Fitting a nanobody to archaeal ribosomal protein eS24

This site on small ribosomal subunit protein eS24, from a Candidatus Bathyarchaeota archaeon, mixes small nonpolar side chains with glutamates and an asparagine. A binder has to cover the nonpolar surface without stranding the polar groups away from water. All structures and outcomes here are computed, not measured, with each mutation's effect inferred from how a prediction rates the interface.

Target sequence: MVEAKIVKEVENPLLKRREILFEVPHPRGHTPSVAEAREAVSALKNAPLEAVYVLSLRSMSGRQSSIGRAHVYLSPDYAKIEPEHVRIANLPPQEKKQRKEELKKRKMEMKAKAVGGKK

Starting nanobody: QVQLVESGGGLVQPGGRLRLSCAASGFTFSSNPMQWYRQSPGTERELVAAIGASGYYTDYGDSVKGRFTISRDNAKTTVYLEMNSLKPEDTATYYCSAYYSGTTYWGRGTQVTVSS

Predicted structure:
Amino acid sequence: MVEAKIVKEVENPLLKRREILFEVPHPRGHTPSVAEAREAVSALKNAPLEAVYVLSLRSMSGRQSSIGRAHVYLSPDYAKIEPEHVRIANLPPQEKKQRKEELKKRKMEMKAKAVGGKK
Amino acid sequence: QVQLVESGGGLVQPGGRLRLSCAASGFTFSSNPMQWYRQSPGTERELVAAIGASGYYTDYGDSVKGRFTISRDNAKTTVYLEMNSLKPEDTATYYCSAYYSGTTYWGRGTQVTVSS
């Protein structure tokens, strides 16, 4: 069982999100991943994963816990304003790797298209 | 349409066991946390257990910790509550709950009665 808590919470009505500071303990010395912290915040705020993004997660020296920052949107649609690199960073490791490879391919195709269209 | 349908309640002796199920539909179940609540007559609903989208995160009310286990099967879009070492104080209507698109949804509930 992972016991997490909200340390600070501020509503941002312009961006339709809550901005939170949270703490996650390390049971048995296991440092939580970003994906695990995301699920904990999702459960604490009773929000779907697609509406939740963890921006930062750092272990606290001398404590068996991590502190992080997250955005919890009113709905997944509003969460689309979150930068793509943050959204990718919140995916499980396998899915994260796949999305990074897809981005590389798209950048290469756009570059090739631009070169081919000149001259 | 969001639908939550609880089942598995009944009459059981103290020390007994029950397993509740909540069949869910009409929303992205595998991305949503789920909860079990209970309510006795004359009281407010209280949180019994919560589970995160993959089942990594779970939490329990103090009075049921160590006796109840929440779990989920995302392929069957079902959440479960295994109740062991039941006490008369556990007698209540049990509800599953989900928050989706700005609204909290509740099932109709299933009655659990623990009596000799």

Numbering runs sequentially along each chain, not by an antibody scheme. The starting nanobody is the first lead. In CDR1, its S31 hydrogen-bonds to target L49 and E50, while P33 rests on target A43, N46 and A47. In CDR2, binder residues 54 to 57 offer backbone hydrogen bonds to target E39, and in CDR3, Y99 meets target N46.

The first design combines P33K, G52H and G55N, and the modelled interface deteriorates sharply, leaving no reliable pose. Lysine brings charge to the proline's largely nonpolar seat, while both glycines gain side chains near target E39. Any of these could be responsible.

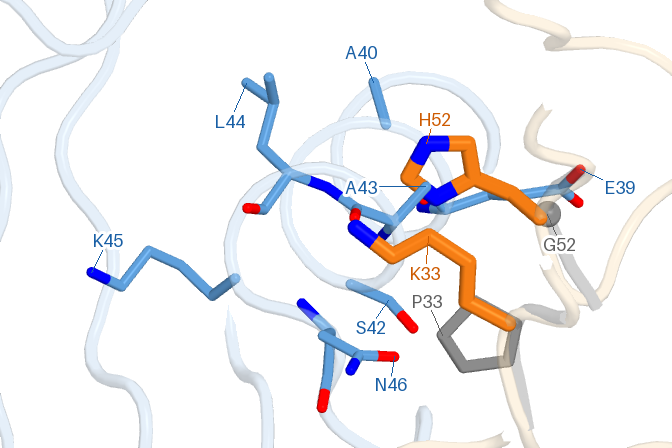
P33K and G52H are overlaid on the earlier pose near target E39, A43 and N46, with old side chains gray, new ones orange and target residues blue. Throughout, dashed lines are the polar contacts of just the one model drawn; some don't hold up in repeat predictions, and the text doesn't count them.

With S31T, N32G, T58H and Y99E, the modelled interface deteriorates and the binder's placement becomes uncertain. Glycine removes the side chain that lay against target P48, and glutamate replaces the ring beside target N46, but their effects cannot be separated.

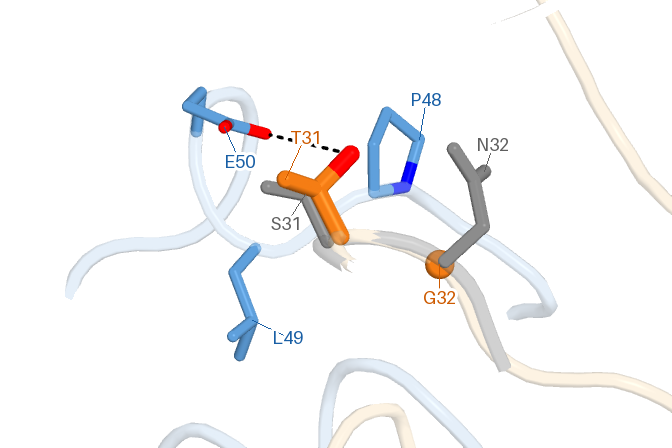
S31T and N32G are shown with target P48, L49 and E50.

G55S, Y57E, T58F and D59N together bring a steep deterioration, with no dependable pose. Binder Y57 covered target V2, A40 and A43, so a carboxylate there plausibly sacrifices nonpolar contact and repels target E39.

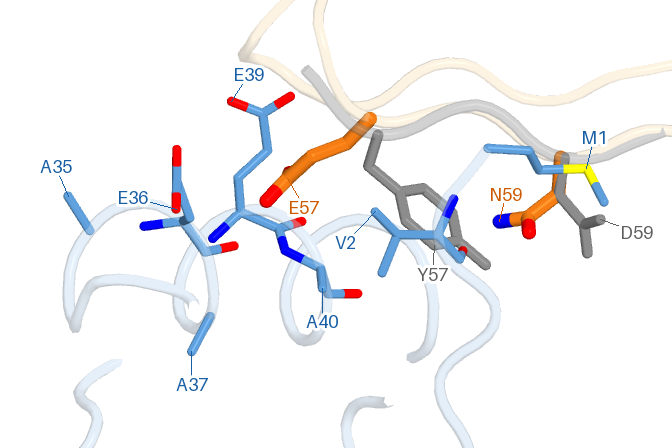
Y57E and D59N are overlaid on the earlier pose near target M1, V2, E39 and A40.

Next come N32Q, G52S, Y56R and Y99R, and the modelled interface deteriorates. Arginine might seem suited to target E36, but it replaces a ring lying against that residue and target V2. Without a trustworthy pose, the cause stays open.

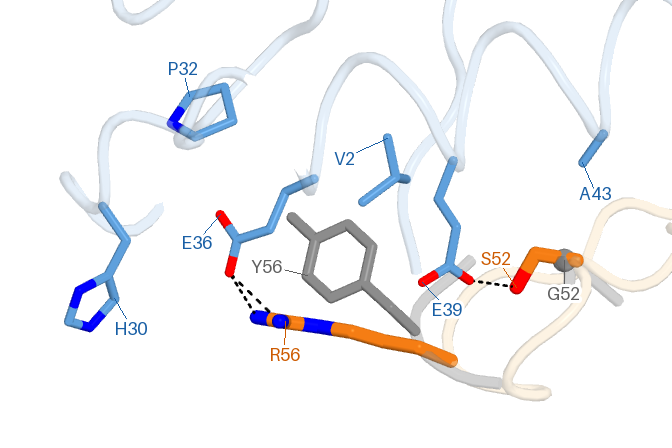
Y56R and G52S are shown with target V2, E36, E39 and A43.

Pairing G52S with A53I makes the modelled interface much worse, and no clear pose emerges. Binder G52 grazed target E39 and A43, and A53 lay against target L49. The serine and branched isoleucine may crowd this spot.

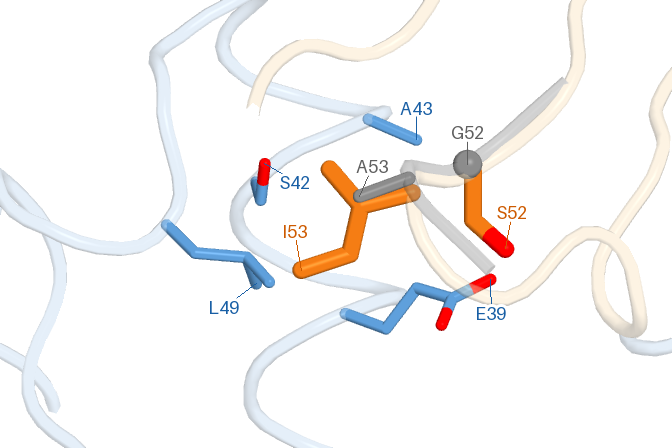
A53I and G52S are overlaid on the earlier pose near target E39, S42, A43 and L49.

Y99R alone improves the modelled interface and becomes the current lead. Arginine lies against target N46 as tyrosine did, while binder Q35 loses its hydrogen bond to that residue. The contacts do not explain the gain.

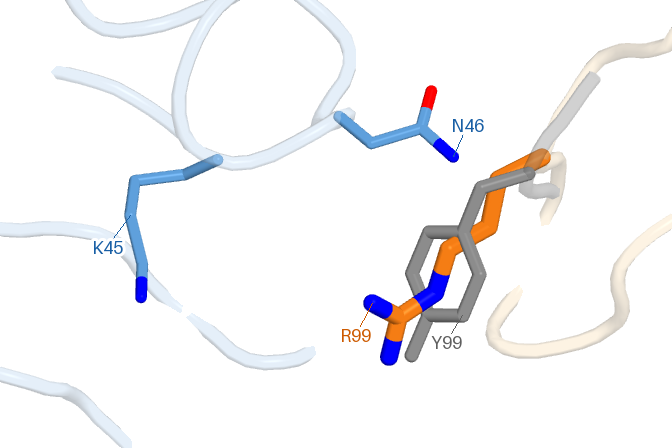
Y99R is shown with target K45 and N46.

Adding T28I, N32D, Q35E and G52E causes a large deterioration and leaves the pose unresolved. The new carboxylates approach an already acidic site, and binder position 52 borders target E39, so repulsion is a reasonable suspicion.

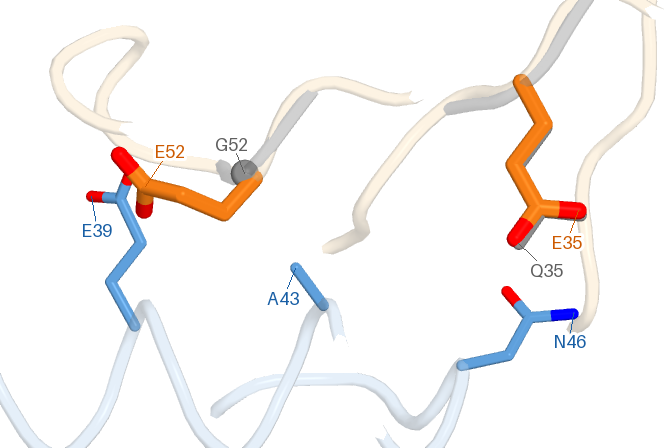
Q35E and G52E are overlaid on the earlier pose near target E39, A43 and N46.

Under P33I and Y57L, the modelled interface deteriorates badly, with no convincing placement. Both replacements are hydrophobic, but each removes a ring that rested on target A43. Shape may matter here as much as nonpolar character.

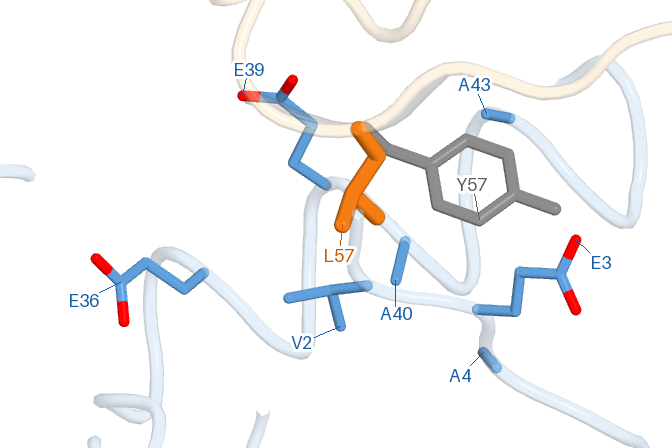
Y57L is overlaid on the earlier pose near target V2, A4, A40 and A43.

P33G by itself also produces a severe deterioration and no settled pose. This isolates the proline, which probably both stiffens CDR1 and supplies a compact surface against target A43, N46 and A47.

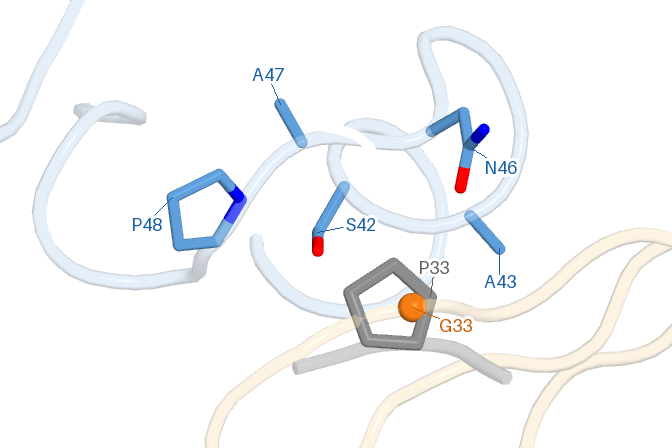
P33G is shown with target S42, A43, N46 and A47.

S31T, A53P, Y56W and T103Q leave the modelled interface essentially unchanged, and the current lead stays. Threonine adds contact with target E50, proline reaches target E39 and S42, and binder Q35 regains its bond to target N46. However, tryptophan loses target V2, and binder residues 55 to 57 lose their backbone bonds to target E39. Gains and losses may cancel.

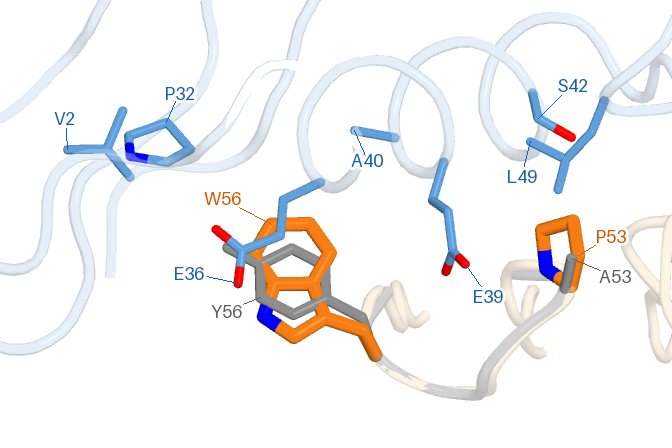
Y56W and A53P are shown with target E36, E39, S42 and L49.

The combination of P33S, G52N, Y57N and G102S makes the modelled interface far worse, without a credible pose. Small polar groups replace both rings over target A43, which probably leaves that nonpolar patch poorly covered.

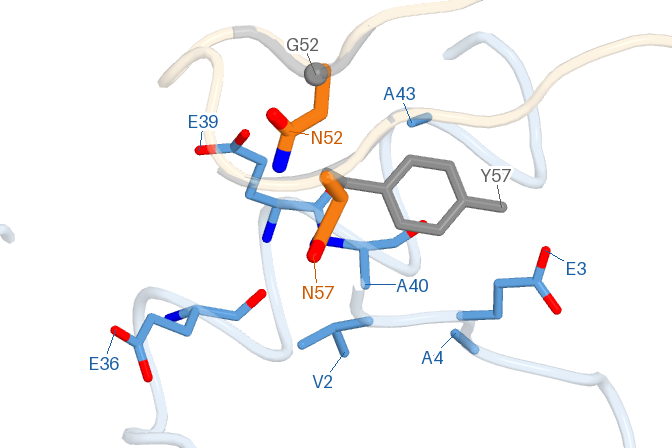
Y57N and G52N are overlaid on the earlier pose near target E39, A40 and A43.

With S31T and G102M, the modelled interface improves, and both are carried forward. Threonine keeps serine's hydrogen bonds to target L49 and E50 while nestling against E50. Methionine reaches target L74 and S75, where glycine only brushed L74. Either added contact could account for the gain.

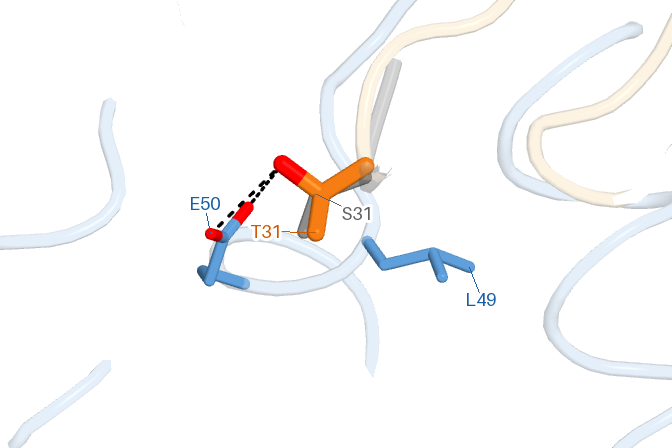
S31T is shown with target L49 and E50.

A50Q, Y56W and Y57F improve the modelled interface, giving a new lead. Tryptophan spans target P32 and E36. Phenylalanine gives up target V2 and E3 but adds L44, a nonpolar neighbour that should suit a ring without a hydroxyl. Both aromatics keep their backbone bonds to target E39, and the glutamine lightly touches target A43 and L44. The credit cannot be divided.

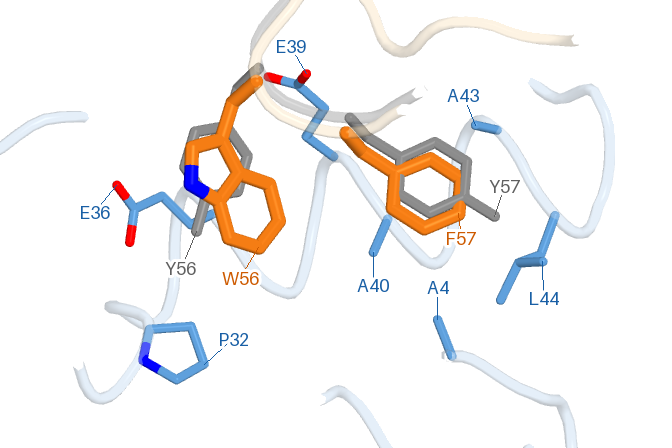
Y57F and Y56W are shown with target A4, P32, E36, A43 and L44.

A53P, W56Y, F57Y and M102G bring a marked deterioration. Proline adds target S42, but the reversions give up contact with target P32, E36, L44 and L74, and both tyrosines lack the backbone bond to target E39. These losses probably outweigh the addition.

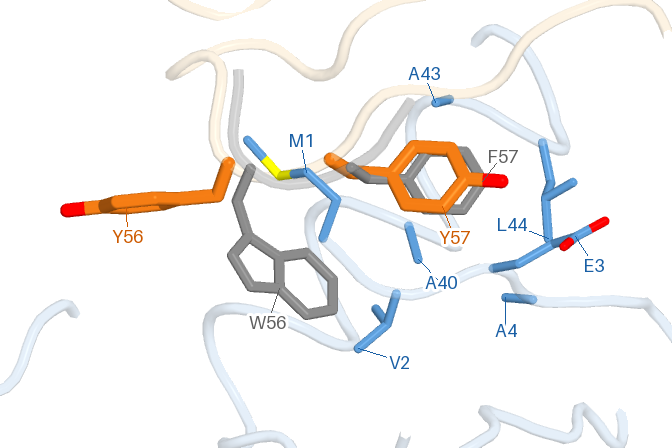
F57Y and W56Y are shown with target A4, A40, A43 and L44.

After N32T and F57R, the modelled interface deteriorates heavily and the pose is indeterminate. Arginine puts charge where phenylalanine covered target A4, A40, A43 and L44, a likely mismatch, though the threonine beside target P48 may contribute.

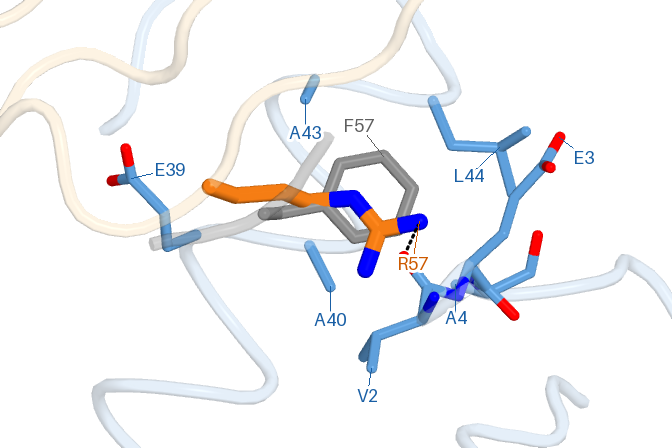
F57R is shown with target A4, A40, A43 and L44.

G52A on its own makes the modelled interface deteriorate. The methyl presses on target E39, and binder G55, W56 and F57 lose their backbone bonds to it. Even this small addition appears to disturb the loop's hold on the carboxylate.

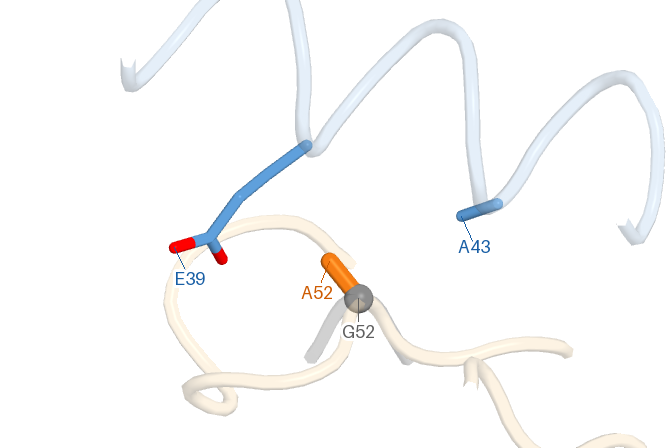
G52A is shown with target E39 and A43.

Combining G52A with A53P, D59N and T104N improves the modelled interface, and all four are kept. The same backbone bonds disappear, but proline now contacts target E39 and S42 as well as L49, and binder Q50 hydrogen-bonds to the backbone of target A43. The new asparagines only skim target L44 and N46. These gains may compensate for the lost bonds, though no single mutation can claim the result.

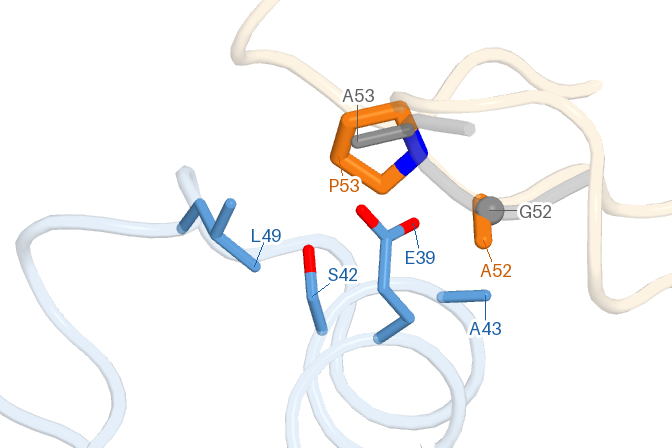
A53P and G52A are shown with target E39, S42, A43 and L49.

This is the best design overall, with a confidently predicted interface that is greatly improved over the start: QVQLVESGGGLVQPGGRLRLSCAASGFTFSTNPMQWYRQSPGTERELVAQIAPSGWFTNYGDSVKGRFTISRDNAKTTVYLEMNSLKPEDTATYYCSARYSMTNYWGRGTQVTVSS

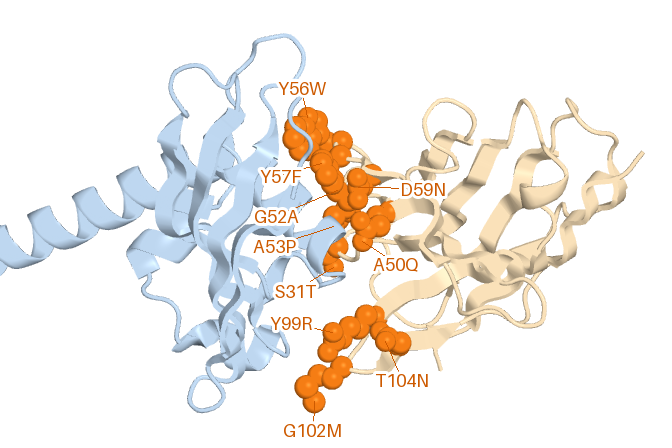
The final complex shows the target in pale blue and the binder in pale orange, with side chains that differ from the start as orange spheres.

The predictions favor a compact proline at binder position 33, against target S42, A43, N46 and A47, and an aromatic ring at 57, over target A4, A40, A43 and L44. The best design uses phenylalanine there, with tryptophan at 56 along target E36 and E39, and methionine at 102 on target L74 and S75. Arginine is favored over tyrosine at 99, for unclear reasons.

Polar partners complete the modelled interface: binder T31 bonds to target L49 and E50, Q35 to target N46, Q50 to the target A43 backbone, and S54 to target E39, while binder K65 forms a salt bridge with target E3.

The predictions argue against replacing binder P33, placing charged or nonaromatic residues at 57, or putting polar or bulky groups at 52, although most of that evidence comes from combined mutations. Alanine at 52 is favored only in a combination that includes proline at 53, so the CDR2 residues around target E39 are best judged together.